# Side-chain swaps in a minibinder against NAD(P)H-quinone oxidoreductase subunit J

A tryptophan on a loop marked one end of the site on the target, chloroplastic NAD(P)H-quinone oxidoreductase subunit J. Beside it lay a helix, polar at its start and hydrophobic further along.

Target sequence: MRGPLSAWLVKHGLVHRSLGFDYQGIETLQIKPEDWHSIAVILYVYGYNYLRSQCAYDVAPGGLLASIYHLTRIEYGILDQPEEVCIKVFAPRKNPRIPSVFWVWKSADFQERESYDMLGISYDNHPRLKRILMPESWIGWPLRKDYIAPNFYEIQDAH

Starting binder, 63 residues with three helices: GEFTPKELVDALRDFYHYYGNLKLLKIAIKIFKELKKTRSPEMKKAIQDMIDRLEEVKEELEQ

All structures and binding outcomes here were computer predictions, not measurements.

The tryptophan, target W103, met binder F3 and A11. The binder's first helix also lay against target H37, S38 and V41, while its second covered target W8, L14, I42, V45 and Y46. Every swap was made in the binder, and each design was compared with the current lead, initially the starting sequence.

## 1. L8I + L35I

Binder L8, in the first helix, only grazed target V45 and W103, while L35, in the second, rested against target W8, V45 and Y46. With isoleucine at both positions, predicted affinity rose sharply, and this design became the current lead.

I8 packed against target V41, and I35 kept V45 and Y46 but left W8. Binder A11 gained a backbone hydrogen bond to target N125. The branched side chains may have seated the helices better, though neither swap could be credited separately.

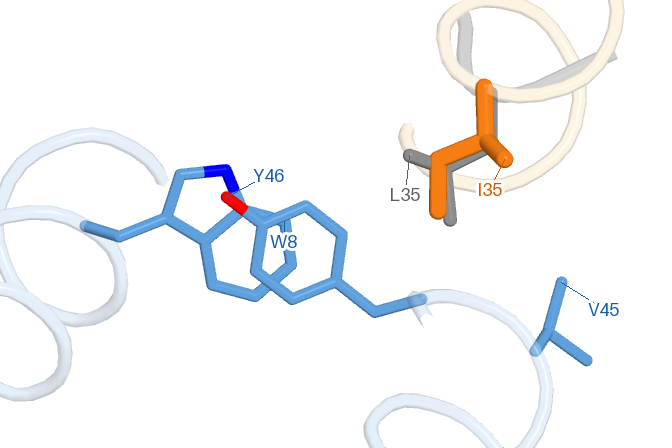
L35I beside target W8, V45 and Y46, with the old side chain gray, the new one orange and target residues blue. Each close-up shows one of several predicted models, with close polar atoms joined by dashes; the text goes by what most predictions agree on, which may be fewer bonds.

## 2. D14V

Binder D14, in the first helix, made only glancing contact with target N125. Valine there was predicted to be highly deleterious.

V14 was just as peripheral, but binder A11 lost its hydrogen bond to target N125, and binder Y16 stopped packing against target H37 and S38. Valine's weak preference for helices, or the lost charge, may have disturbed this segment. Its own contacts did not explain the drop.

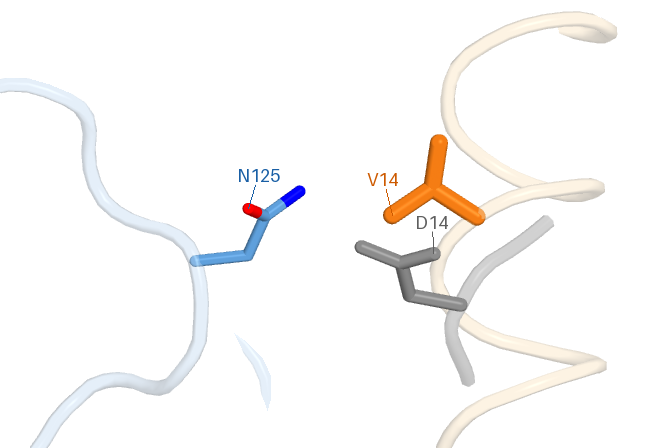
D14V next to target N125.

## 3. F3I

In the binder's opening loop, F3 lay against target F102, W103 and K106. The isoleucine design scored far below the current lead.

I3 touched target W103, V104, W105 and K106 but not F102, and the hydrogen bond from binder A11 disappeared. A branched hydrocarbon apparently could not replace a flat ring among these aromatic neighbors.

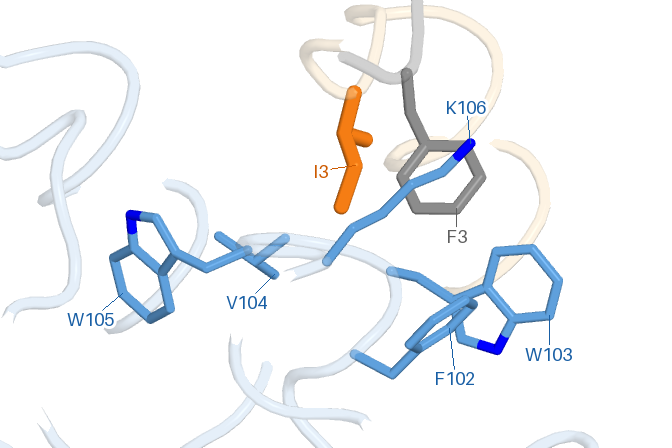
F3I among target F102, W103, V104, W105 and K106.

## 4. F3K

Lysine replaced the same binder ring, which had contacted target F102, W103 and K106. By the model, this design was much less likely to bind.

K3 retained only W103. Lost aromatic packing, perhaps compounded by a positive charge near target K106, was the likely cause.

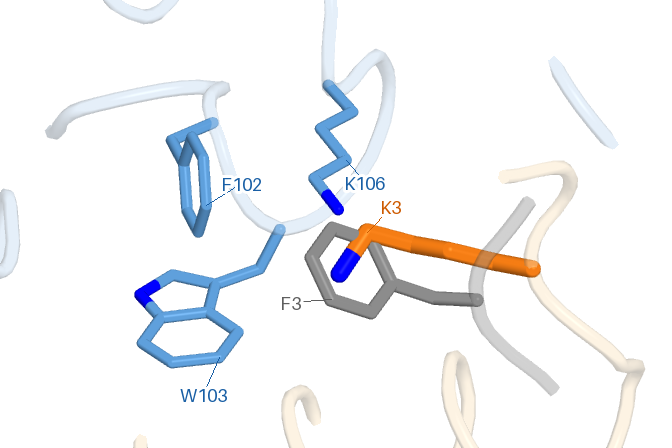
F3K with target F102, W103 and K106.

## 5. L12F + F15A

In the first helix, binder L12 touched target H37 and V41, and binder F15 spanned target H37, P99, D124 and N125. Swapping both was predicted to be damaging.

F12 met target S38 and V41, while A15 kept only H37. Binder Y16 also lost its hydrogen bond to target S38. A ring one turn earlier probably could not replace the broad cover of F15, although either swap could have been responsible.

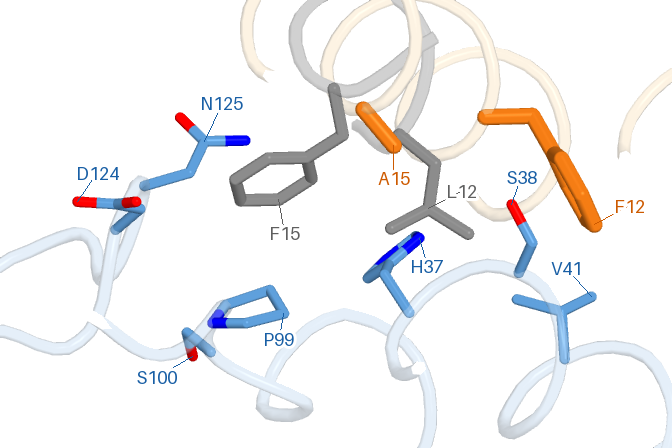
L12F + F15A with target H37, S38, V41, P99, D124 and N125.

## 6. F3Q + I35L

Glutamine replaced binder F3 beside target F102, W103 and K106, and binder I35, against target V45 and Y46, reverted to leucine. Predicted affinity fell.

Q3 formed backbone-mediated hydrogen bonds with target Y44 and F102 and lay along W103, V104 and W105. L35 kept the partners of I35. The new bonds may not have repaid the loss of the ring, but the reversion could also have contributed.

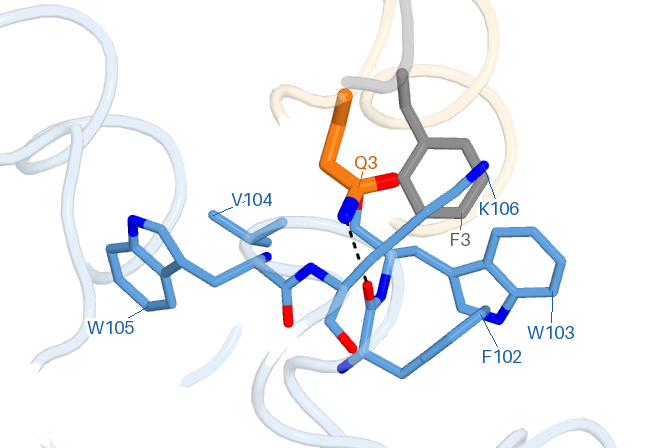
F3Q alongside the target stretch from F102 to K106.

## 7. F3A

This swap trimmed binder F3, the partner of target F102, W103 and K106, to a methyl group. The design scored below the current lead.

A3 still touched W103 and K106, and binder E7 gained a salt bridge to target K106. That bridge may have offset some lost packing, since alanine cost less than isoleucine had.

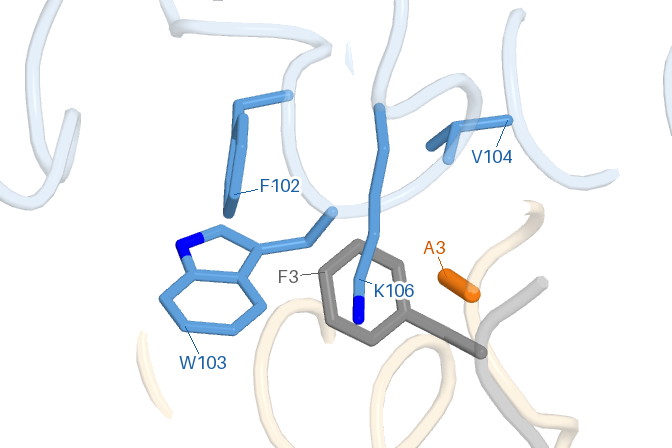
F3A near target F102, W103, V104 and K106.

## 8. F3L

Leucine took the place of binder F3 against target F102, W103 and K106. The swap was predicted to be severely damaging.

L3 reached only target W103 and V104. Both large aliphatic replacements had fared worse than alanine, which suggested that shape mattered more here than hydrophobic bulk.

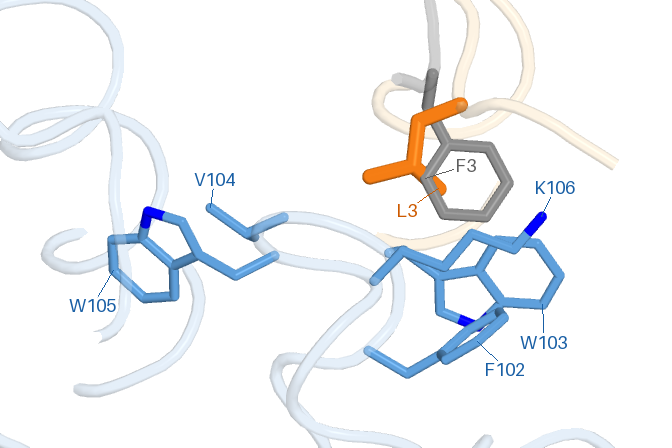
F3L with target F102 through K106.

## 9. F3H + N21D

Binder F3 packed against target F102, W103 and K106, and binder N21, in the loop after the first helix, hydrogen-bonded to target D35. The pair of swaps made binding less likely, by the model.

H3 preserved the ring's contacts and added a hydrogen bond to the target F102 backbone. D21, however, put a negative charge near target D35. Repulsion was a plausible cause, but histidine's own effect was not isolated.

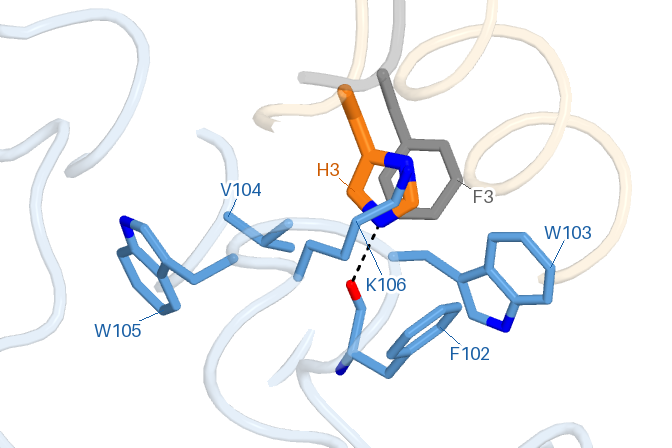
F3H beside target F102, W103, V104, W105 and K106.

## 10. A11V + F32W

Binder A11 touched target W103 and made a backbone hydrogen bond to N125, while binder F32, in the second helix, covered target V41, I42 and V45. With both enlarged, predicted affinity fell steeply.

The model could not place this binder reliably, so no new contacts could be read. Crowding at either position was a possible reason.

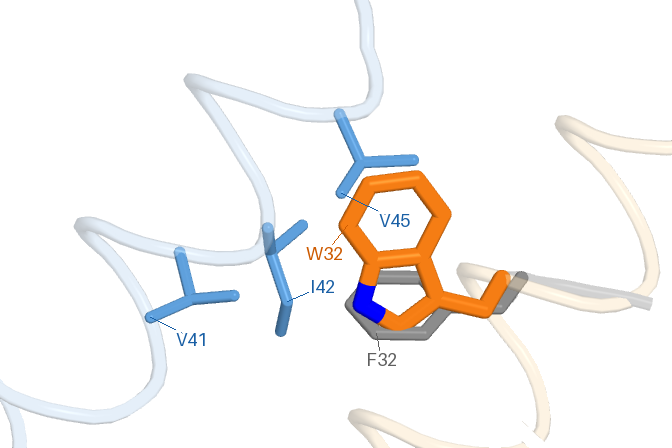
F32W, laid onto the earlier design's pose, with target V41, I42 and V45.

## 11. A28E

Binder A28, in the second helix, sat against target I42. Glutamate was predicted to be strongly advantageous, and this design became the current lead, carrying L8I + L35I with it.

E28 kept the I42 contact and hydrogen-bonded to target S38. Binder F15 shifted from target D124 and N125 toward E34, D35 and S38. Glutamate probably suited this boundary because its carbon stem could pack while its tip reached a hydroxyl. The bond between binder A11 and target N125 vanished here too, so it appeared dispensable.

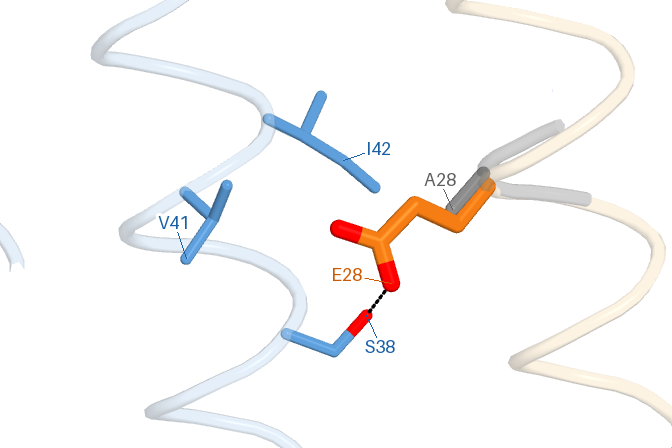
A28E with target S38, V41 and I42.

## 12. L24K + R39P

Binder L24, early in the second helix, lay over target D35 and S38, and binder R39, in the following loop, hydrogen-bonded to the target Y46 backbone. This design scored far below the current lead.

No dependable binding arrangement emerged. Proline lacks arginine's hydrogen-bond donors and restricts the backbone, while lysine may have packed less well than leucine. Either could have been at fault.

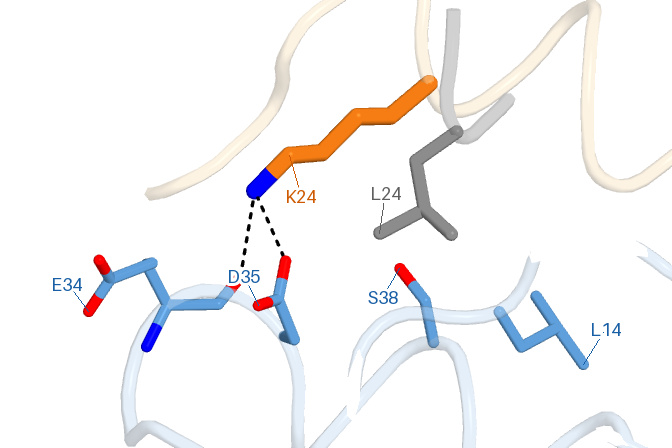
L24K near target L14, E34, D35 and S38.

## 13. I27Q

In the second helix, binder I27 leaned on target L14. Glutamine there was predicted to be deleterious.

Q27 turned to target H12, touching it and hydrogen-bonding to its backbone. That bond, formed in competition with water, was probably worth less than the hydrophobic contact it replaced.

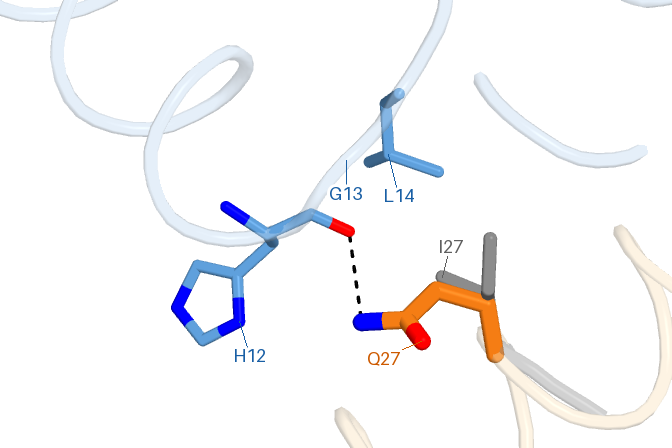
I27Q beside target H12, G13 and L14.

## 14. G1Y + I31Q

The binder's terminal G1 scarcely reached target K106, whereas binder I31, in the second helix, nestled among target W8, H12, L14 and I42. The model rated the swapped design far less likely to bind.

Its position on the target was uncertain. A polar amide in that largely hydrophobic cluster seemed the likelier problem, though the tyrosine was never tested alone.

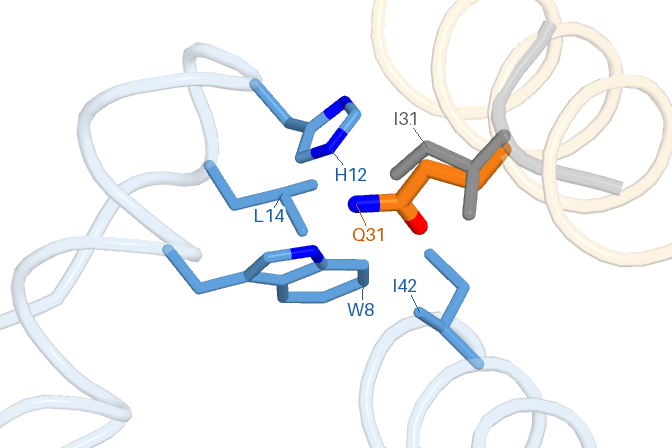
I31Q, overlaid on the earlier design's pose, among target W8, H12, L14 and I42.

## 15. L12R

Arginine replaced binder L12, which had rested on target H37 and V41. A large fall in predicted affinity followed.

R12 hydrogen-bonded to target H37 and S38 but left V41, and binder F15 lost target E34, D35 and S38. The long, charged side chain apparently gave up hydrophobic packing and displaced its neighbor.

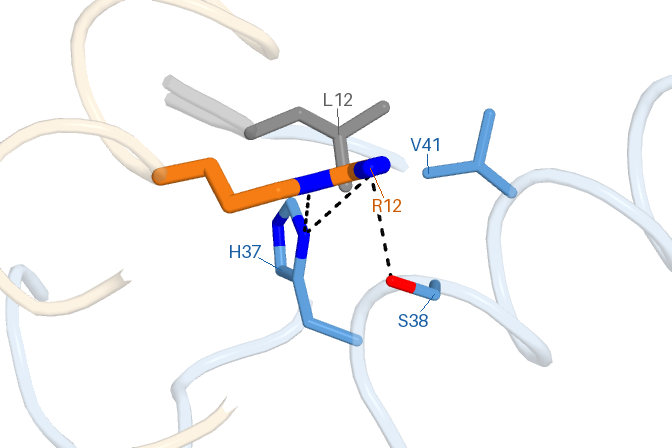
L12R with target H37, S38 and V41.

## 16. F3K

Lysine was tried again, now alongside binder E28, where F3 still touched target F102, W103 and K106. The design scored below the current lead.

K3 merely brushed those residues, again pointing to lost ring packing. The penalty was milder than in design 4, for reasons the contacts left unclear.

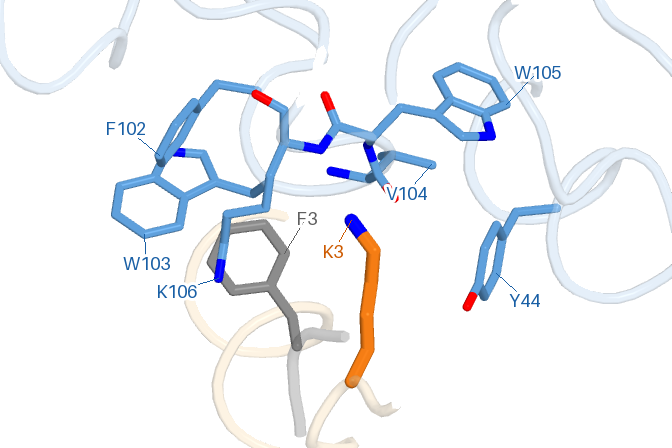
F3K with target Y44 and F102 through K106.

## 17. Y16T + R39F

Binder Y16, in the first helix, hydrogen-bonded to target S38, as binder R39 did to the target Y46 backbone. Together these swaps were predicted to be very damaging.

The model settled on no trustworthy complex. Threonine was probably too short to reach S38, and a phenylalanine side chain cannot donate arginine's hydrogen bond, but their effects could not be separated.

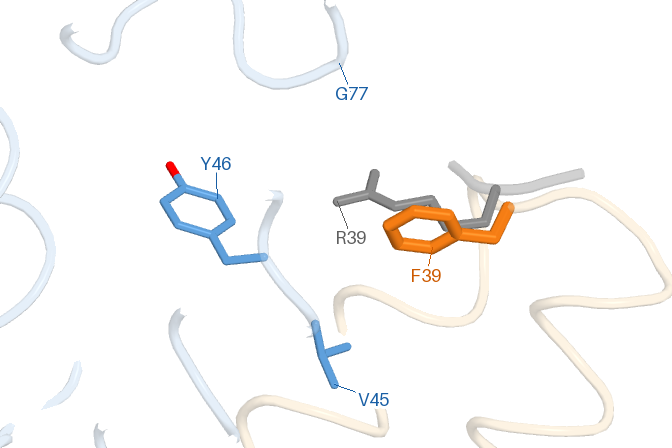
R39F, placed on the earlier design's pose, near target V45, Y46 and G77.

## 18. A11H + L24N

Binder A11 contacted target W103, and binder L24 covered target D35 and S38. With polar residues at both positions, predicted affinity fell.

H11 stayed against W103, and N24 hydrogen-bonded to D35 and S38. Binder Y16 and E28 both lost their bonds to target S38, so asparagine may have competed for that hydroxyl. A cost from histidine remained possible.

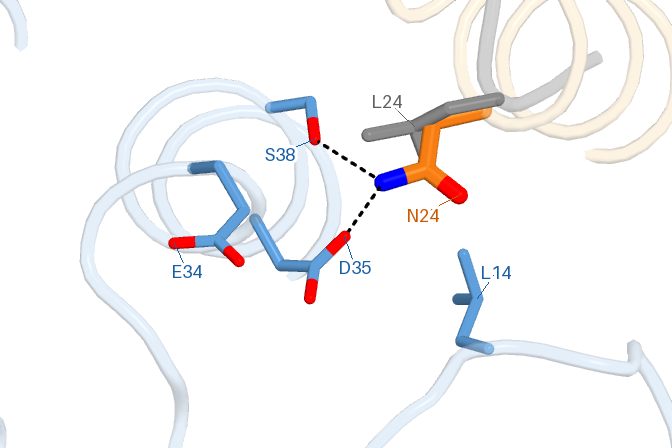
L24N beside target L14, E34, D35 and S38.

## The best design and what the target favored

Design 11 ranked best overall. It differed from the start by L8I + A28E + L35I, scored far above it and had a confidently predicted interface.

Final sequence: GEFTPKEIVDALRDFYHYYGNLKLLKIEIKIFKEIKKTRSPEMKKAIQDMIDRLEEVKEELEQ

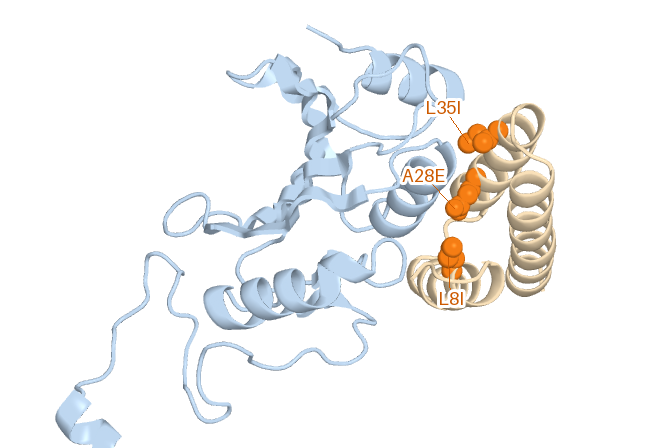
The whole final complex, with the target pale blue, the binder pale orange and side chains that differ from the start as orange spheres.

The predictions favored hydrophobic cover along the target helix: binder I8 and L12 on target V41, binder F32 and I35 across target I42, V45 and Y46, and binder I27 and I31 toward target L14. Binder I47 and M50 also met target V45 but were never varied. Beside target W103, no design with a replacement at binder position 3 matched phenylalanine.

At the polar end, the model preferred broad packing from binder F15 and L24, with binder Y16 and E28 hydrogen-bonding to target S38. At the other end, binder R39 supplied a donor for the target Y46 backbone.

The predictions disfavored valine at binder position 14 and, on the weaker evidence of paired swaps, an acid near target D35 or added bulk at binder positions 11 and 32 together. They also repeatedly disfavored trading hydrophobic packing for hydrogen bonds. The polar swap they rewarded, A28E, added its bond while keeping the contact already there.